Designing a minibinder against a bacterial ABC transporter

A surface that mixes exposed hydrophobic side chains, charged residues and open stretches of backbone poses a problem of desolvation. Covering nonpolar groups releases water favorably, but covering polar ones costs hydrogen bonds. The site studied here, on a bacterial ABC transporter ATP-binding protein/permease, presented such a mixture to a helical binder of 75 residues.

Target sequence: MANTRLNDVFSIDHEDKDKLIHLERLPENSIITFENVYFTYSSKYSNVLDNINLSLPLNKNIGIKGDSGVGKSTLAQLLAGFYVPDSGKICINEKNIENINRKDLRKLITYVPQESFIVSGSTKDNLVLGLESVPNEKEFDKVLKDTCLWSFINELPLGLDTYLEENRTNLSGGQKQRIALARVLLSESKVLLLDEATSALDSKTEMRIFDKLLTYSNKTLIMISHNLNLINKCDLIIDLDKK

Starting binder sequence: DERFERLVEAIMRSAGKEPLMMAIIEEMDDDEVVRLFRRLQKEGDQDLLFFLLSGLRDENPERYRRVLKAFLARQ

Predicted starting complex, target first:
């Protein structure tokens, strides 16, 4: 039962913590590799990832394309450390991410899913939720402008204090996506895994925001999208249909 | 508060195994869950914070609303 599992995990945590590798600072030329990676969510299904081999240099913005169902979201979730491959390994500079302290891994890499999570709370709460430190006003305003949220928020009845309800949201899918993008741009994370994170935006807004994202020299984008216009703006393009 | 720290570490190691993480959350009282969420916020772990909030909402919406309200209240 749950108590038995907790006792097992407690024992492992003490031992594993002492054995885990800490990622303190990564060189600019760091690389992530997938080495013969296999994965399925359930034994009921065939492998979602079947012998995946990839190199993802972290000094380049990377576009990942492929047909629906080829495993794009799964690849991102494995990289973010939410799942462990069934076989093979995923490494940062030849160090298996399974052996890296999970707090360090999560601070390095942030995953942005297609379906954005909005909590019941103020607009500001939604923008700063999960941030380690409060951003300065200049940084905050820049991100709001770069994600096309500035005018939208200023039109809200109470601006940043406007209450958002997740079940009775007055936000479009695109507005939710822009809030999620703003969160990760305000974060300390170096690598942003964008999983169809602009798919609910109109073409013009999507391109405007993406062009701004590419100017963030302190961030590396790994972007999953079916929009070839965005993918083709990346430094490196990976086609999962041909892997 | 050794128990709390062990529960936190257990959750950190159980990412991606939602039933296990939710079982751990079930062992925590509301104050401990709020402490956990504030720890994740302080550490900048947005991914895990939103993952746990989503899991709590799906499994226990009433507890989720209560915990979320307490979490968003100023310290």
């Amino acid at each position: 039962m749950a108590n038995t599992r907790l006792n097992d995990v407690f024992s492992i945590d003490h031992e594993d913590k002492d054995k885990l590798i800490h990622l303190e600072r990564l060189p600019e030329n760091s690389i992530i590799t997938f080495e013969n990676v296999y994965f399925t969510y359930s034994s009921k299904y065939s492998n979602v990832l079947d012998n995946i081999n990839l190199s993802l240099p972290l000094n380049k913005n990377i576009g990942i394309k492929g047909d629906s169902g080829v495993g794009k979201s799964t690849l991102a979730q494995l990289l973010a450390g939410f799942y462990v491959p069934d076989s093979g390994k995923i490494c940062i500079n030849e160090k298996n991410i399974e052996n890296i302290n999970r707090k360090d891994l999560r601070k390095l890499i942030t995953y942005v899913p297609q379906e954005s999570f909005i909590v019941s709370g103020s607009t500001k709460d939604n923008l700063v939720l999960g941030l380690e430190s409060v951003p300065n006003e200049k940084e905050f305003d820049k991100v709001l402008k770069d994600t096309c949220l500035w005018s939208f928020i200023n039109e809200l009845p109470l601006g940043l204090d406007t209450y958002l309800e997740e079940n009775r949201t007055n936000l479009s899918g695109g507005q939710k996506q822009r809030i999620a993008l703003a969160r990760v741009l305000l974060s300390e994370s170096k690598v942003l895994l964008l999983d169809e994170a602009t798919s609910a935006l109109d073409s013009k807004t999507e391109m405007r925001i993406f062009d701004k994202l590419l100017t963030y020299s302190n961030k590396t984008l790994i972007m999953i999208s079916h929009n070839l216009n965005l993918i083709n703006k990346c430094d490196l393009i990976i086609d999962l249909d041909k892997k | 508060d050794e128990r709390f720290e062990r529960l936190v570490e257990a959750i950190m190691r159980s990412a991606g195994k939602e039933p296990l993480m939710m079982a751990i959350i079930e062992e925590m009282d509301d104050d401990e869950v709020v402490r956990l969420f504030r720890r994740l916020q302080k550490e900048g772990d947005q991914d895990l914070l939103f993952f746990l909030l989503s899991g709590l909402r799906d499994e226990n919406p009433e507890r989720y609303r209560r915990v979320l309200k307490a979490f968003l209240a100023r310290q």

All structures, and all judgments of whether a mutation strengthened, weakened or maintained binding, came from computation rather than measurement. Each design was made from the best one so far, called the parent, and compared with it. Mutations always refer to the binder.

In the starting model, binder helices 1 and 2 lay against target Leu6, Val9 and Phe10. Helices 3 to 5 spanned a region running from the target's basic Lys103 and Arg106 to the loops carrying its Phe117 and Leu129.

The first design introduced Met12Asp in helix 1, where methionine had only grazed target Arg102 and Lys103. It outperformed the starting binder in silico and became the parent. The aspartate formed a salt bridge with target Arg106, and binder Gln41 gained a hydrogen bond to the backbone of target Gly130. A carboxylate probably suited this basic neighborhood better than a loosely packed hydrophobic chain.

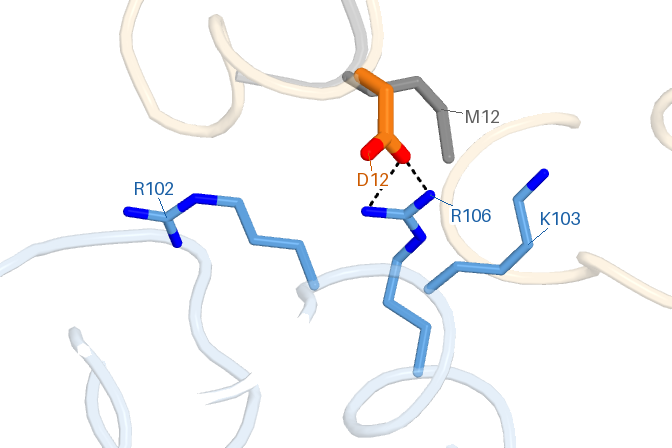
Met12Asp is shown with target Arg102, Lys103 and Arg106, with the old side chain gray, the new one orange and target residues blue. The close-ups each come from a single predicted structure, whose polar contacts are dashed; some don't hold up in repeat predictions, and the text doesn't count them.

Arg63Lys changed a helix 5 residue that had no stable contact with the target. The exchange was computed to be neutral, and the parent was kept. Lysine made no lasting contact either, as might be expected of a swap that preserves charge away from the interface.

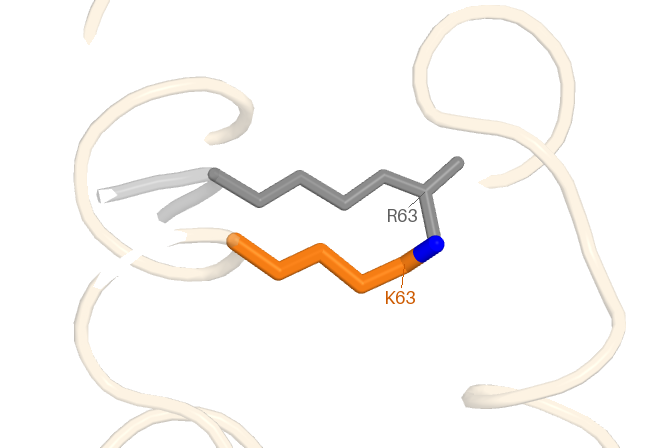
Arg63Lys is shown with no target residue near enough to draw.

Leu7Arg and Leu48Ala came together. Binder Leu7, in helix 1, had brushed target Phe10, while Leu48, in helix 4, had rested against target Arg106. The pair underperformed in silico and was dropped. Arginine packed against target Phe10, but alanine no longer reached Arg106, and binder Gly16 and Gln46 lost hydrogen bonds to the target backbone. Lost packing at position 48 is a plausible cause, although the two mutations were not separated.

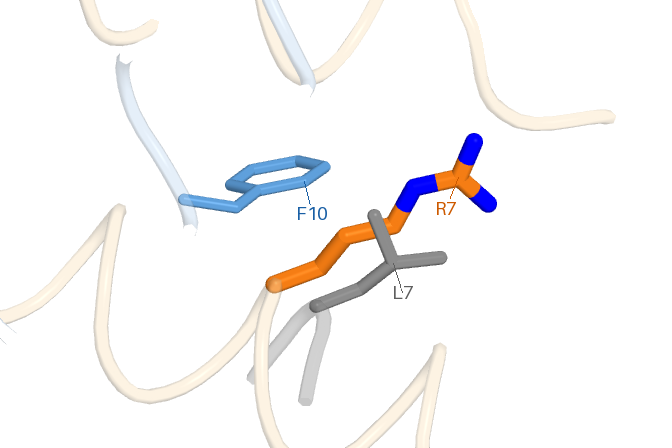
Leu7Arg is shown beside target Phe10.

In helix 2, Leu20Gln replaced a leucine that lay against target Val9. This design performed on a par with the parent in silico and was not adopted. Glutamine found no steady partner, while binder Ala23 came against target Arg5. The leucine contact apparently contributed little or was easily offset.

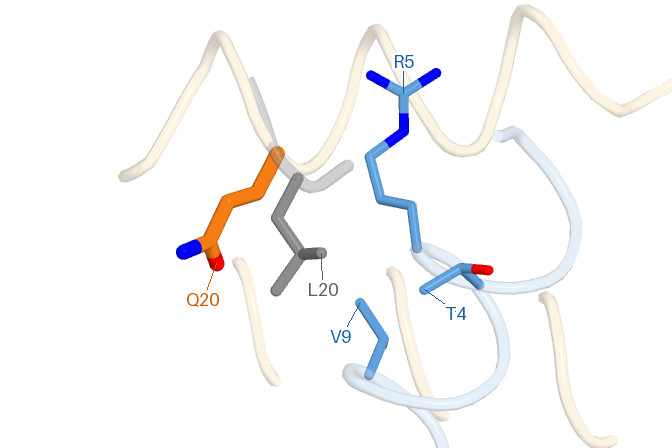
Leu20Gln is shown with target Thr4, Arg5 and Val9.

Asp12Ala was combined with Phe50Arg. The aspartate had paired with target Arg106, and the helix 4 phenylalanine had touched target Leu129 and Arg183. The combination was computed to be unfavorable. Binder Ala12 had a backbone hydrogen bond to Arg106 in place of the salt bridge, and Arg50 lay against target Pro113 and Phe117. Removing an ion pair could explain the result, as could placing a positive charge among nonpolar groups near target Arg183.

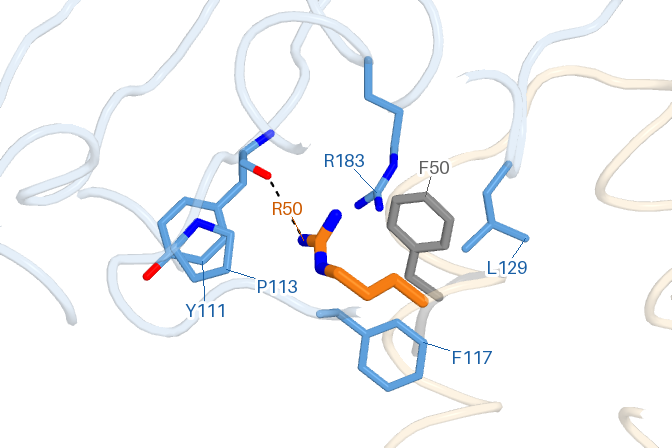
Phe50Arg is shown with target Tyr111, Pro113, Phe117, Leu129 and Arg183.

Leu49Asn altered a helix 4 leucine that sat against target Leu129. The design underperformed its parent in silico. Its placement on the target was too uncertain to read contacts from, but a polar amide would likely be a poor substitute in a contact between leucines.

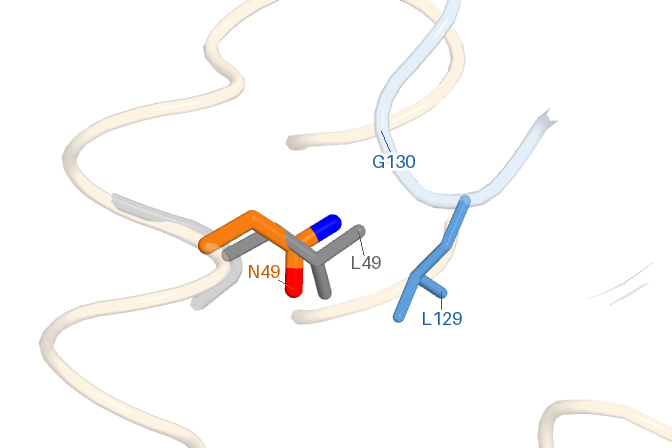
Leu49Asn is shown near target Leu129 and Gly130.

Gly44Gln added a side chain to the loop between helices 3 and 4, where glycine had skimmed target Gly130, Leu131 and Glu132. Predicted binding was essentially unchanged, so glycine stayed. The glutamine leaned on target Glu132, but binder Gln41 switched backbone partners and Gln46 lost its bond to target Leu129. Gains and losses may have cancelled.

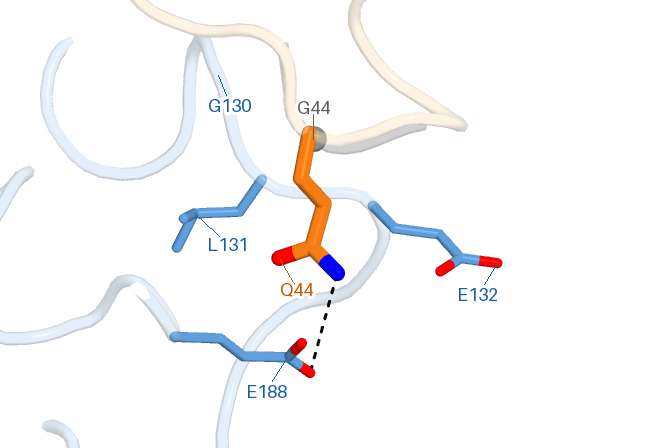
Gly44Gln is shown with target Gly130, Leu131, Glu132 and Glu188.

Ala10Gly removed a helix 1 methyl group that had only marginal contact with target Val9. In silico the design matched the parent without replacing it. Glycine made similarly faint contact with target Asp13, suggesting that little depended on this side chain.

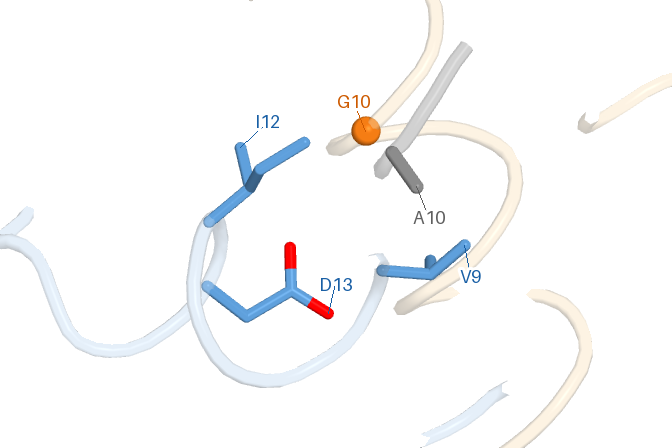
Ala10Gly is shown with target Val9, Ile12 and Asp13.

The next design paired Glu9Asp with Asp47Ala. The helix 1 glutamate had formed a salt bridge with target Lys17. The helix 4 aspartate had touched target Phe82 and Thr110 and hydrogen-bonded to the backbone of Tyr111. Together the mutations were computed to be neutral, and neither was retained. Binder Asp9 preserved the salt bridge, while Ala47 touched target Phe82 and Arg106 without the hydrogen bond. That bond may have only just repaid the cost of stripping water from a carboxylate.

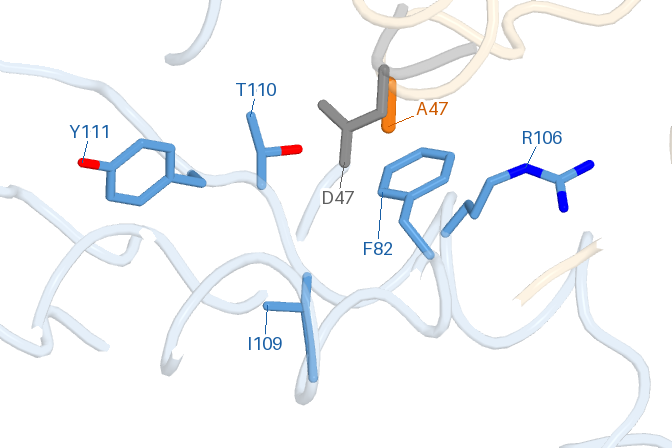
Asp47Ala is shown with target Phe82, Arg106, Ile109, Thr110 and Tyr111.

Phe50Ile exchanged the aromatic ring lying against target Leu129 and Arg183 for a branched aliphatic chain. It was computed to be favorable and joined Met12Asp in the parent. Isoleucine kept both partners and also reached target Phe117, while binder Leu53 settled against target Leu129. The smaller side chain probably let helix 4 fit more closely while keeping the patch nonpolar.

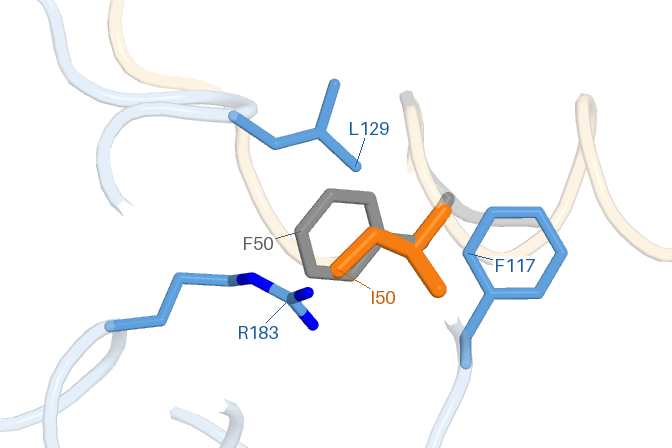
Phe50Ile is shown among target Phe117, Leu129 and Arg183.

Gln46Ala shortened a residue at the start of helix 4 that had hydrogen-bonded to the backbone of target Leu129 and contacted Gly130 and Arg183. This design underperformed in silico. Of those partners, alanine retained only Gly130. The glutamine's reach and its amide both seem to have been useful, since a methyl group cannot satisfy a polar backbone group.

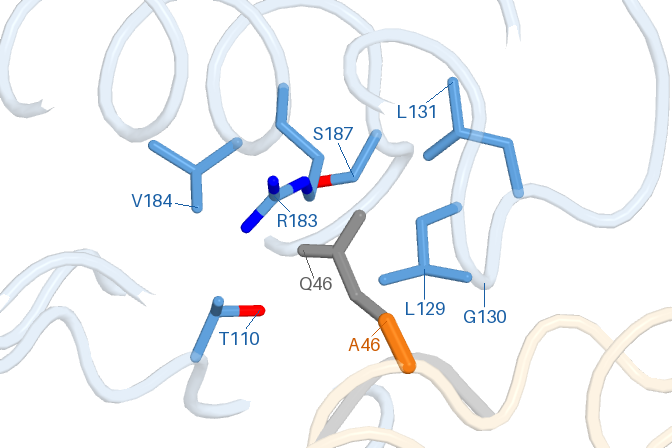
Gln46Ala is shown with target residues including Leu129, Gly130 and Arg183.

Glu9Asp was then tried alone, shortening the side chain paired with target Lys17. The computed effect was negligible, and glutamate remained. This time the aspartate had no persistent contact, which suggests that the salt bridge was dispensable. Ion pairs exposed to water often contribute little.

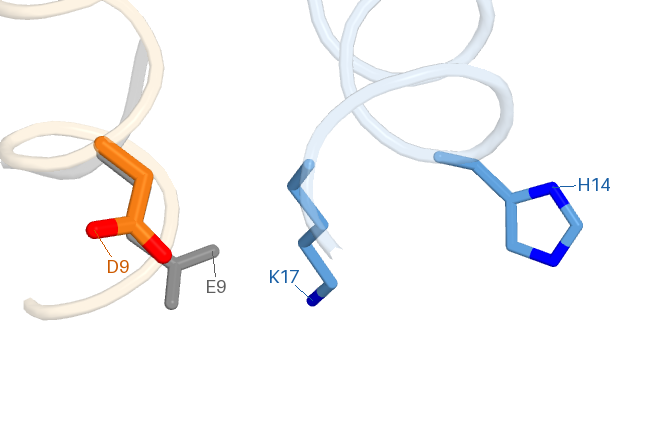
Glu9Asp is shown with target His14 and Lys17.

Gln46Tyr put an aromatic ring in place of the amide that engaged target Leu129, Gly130 and Arg183. The mutation was computed to be strongly unfavorable. Tyrosine packed against target Thr110, Arg183 and Val184 but lacked the bond to Leu129. Binder Gln41 also lost its bonds to target Gly130 and Leu131, and binder Leu49 left target Leu129. The bulky ring probably displaced its neighbors, costing more than its own packing supplied.

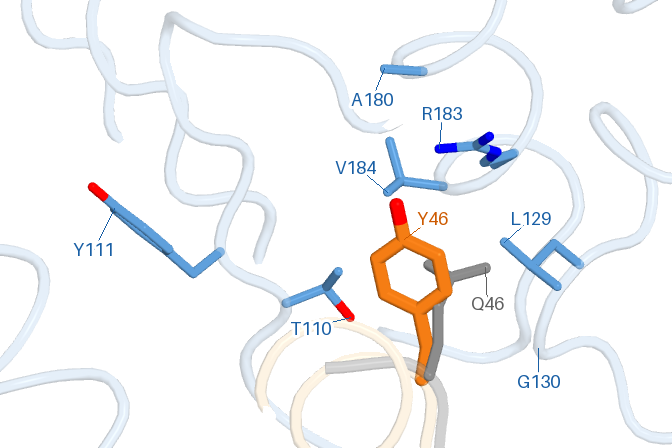
Gln46Tyr is shown with target residues including Thr110, Leu129, Arg183 and Val184.

In helix 3, Gln41Leu replaced a glutamine that hydrogen-bonded to the backbone of target Val128, Gly130 and Leu131. The design underperformed by a wide margin in silico, and no reliable binding geometry emerged. Leucine is similar in size, but its side chain cannot form hydrogen bonds, so the amide had likely helped fix the binder against this loop.

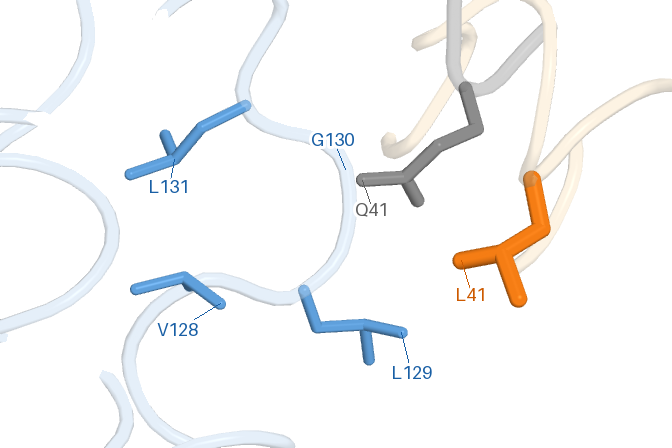
Gln41Leu is shown with target Val128, Leu129, Gly130 and Leu131.

Asp47Gln and Ser54Gln were made together in helix 4. The aspartate had contacted target Phe82, Thr110 and the backbone of Tyr111, and the serine had touched target Phe117. The design outperformed the parent in silico, and both mutations were carried forward. Binder Gln47 hydrogen-bonded to the backbone of target Arg106, Ile109 and Tyr111, while Gln54 stayed on target Phe117. Binder Gln46 gained a bond to the backbone of target Arg183, although some contacts lapsed, including the salt bridge from binder Arg57 to target Glu166. A longer, neutral side chain that both donates and accepts hydrogen bonds plausibly suited the backbone near position 47 better than aspartate, but neither mutation was tested alone.

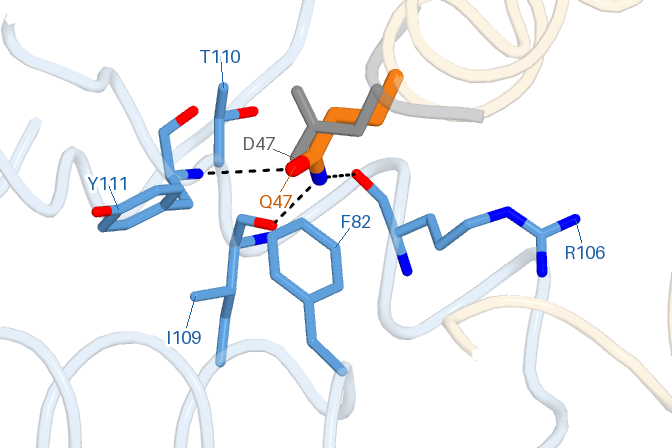
Asp47Gln is shown with target Phe82, Arg106, Ile109, Thr110 and Tyr111.

Glu59Gly in helix 4 and Arg65Glu in helix 5 changed residues with no regular target partner. The pair was computed to make no appreciable difference and was left out. Neither new residue engaged the target. The salt bridge between binder Arg57 and target Glu166 returned without evident benefit.

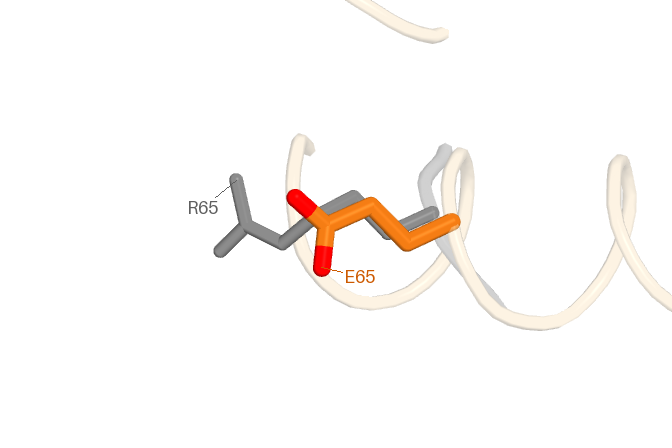
Arg65Glu is shown with no target residue within drawing range.

Leu49Ser and Phe71Ala, in helices 4 and 5, replaced side chains that both pressed against target Leu129. In silico this design underperformed the parent. Serine merely brushed target Gly130, alanine made no stable contact, and binder Gln41 lost its bonds to target Val128 and Leu131. Hydrophobic packing here may support the neighboring hydrogen bonds. The result agreed with Leu49Asn, though it left the separate contribution of binder Phe71 unresolved.

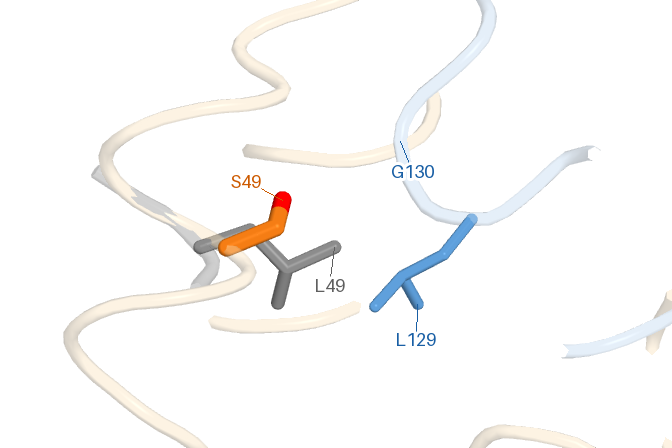
Leu49Ser is shown near target Leu129 and Gly130.

Asp12Arg accompanied Gln46Val. The aspartate had paired with target Arg106, and the glutamine had bonded to the backbone of target Leu129 and Arg183. This combination was computed to be highly unfavorable. Arginine kept only a backbone hydrogen bond to Arg106, and valine touched target Gly130 and Arg183 without hydrogen bonding. Binder Gln41 lost bonds to the target loop, and binder Glu43 lost its salt bridge to target Lys103. Charge repulsion and the missing amide could both have contributed.

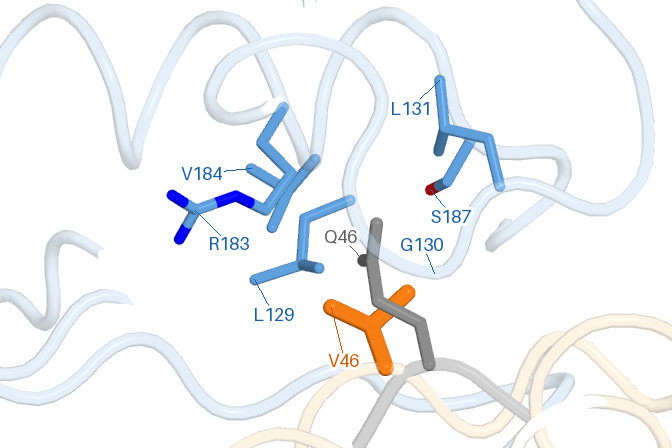
Gln46Val is shown with target residues including Leu129, Gly130 and Arg183.

The best design overall carried Met12Asp, Asp47Gln, Phe50Ile and Ser54Gln. It far outperformed the starting binder in silico, and its interface was predicted with confidence.

Final binder sequence: DERFERLVEAIDRSAGKEPLMMAIIEEMDDDEVVRLFRRLQKEGDQQLLIFLLQGLRDENPERYRRVLKAFLARQ

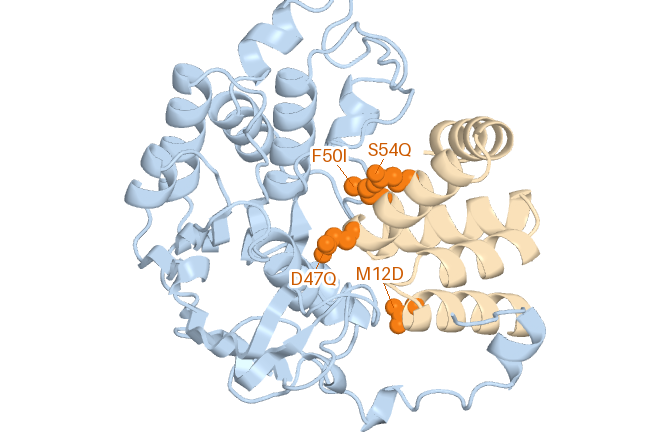
The whole final complex is shown with the target pale blue, the binder pale orange and the side chains that differ from the start as orange spheres.

The predictions favored a binder that offered amides to the target's exposed backbone. The clearest cases were binder Gln41 and Gln46, at the target segment from Val128 to Leu131, where every design with a replacement underperformed. Binder Gln47 made similar bonds around target Ile109 and Tyr111, although its predicted benefit was seen only together with Gln54.

They also favored nonpolar cover for target Leu129 and Phe117, with leucine at binder position 49 and isoleucine over phenylalanine at 50, flanked in the model by Leu53 and Phe71. Aspartate was preferred at binder position 12, opposite target Arg106. Binder positions 9, 10, 20, 44, 59, 63 and 65 tolerated the substitutions tried. The changes to avoid, on these predictions, were removing the amide at 41 or 46, crowding 46 with a ring, and making 49 polar. Positive charge at 12 or 50 also looked unfavorable, though that evidence came only from paired mutations.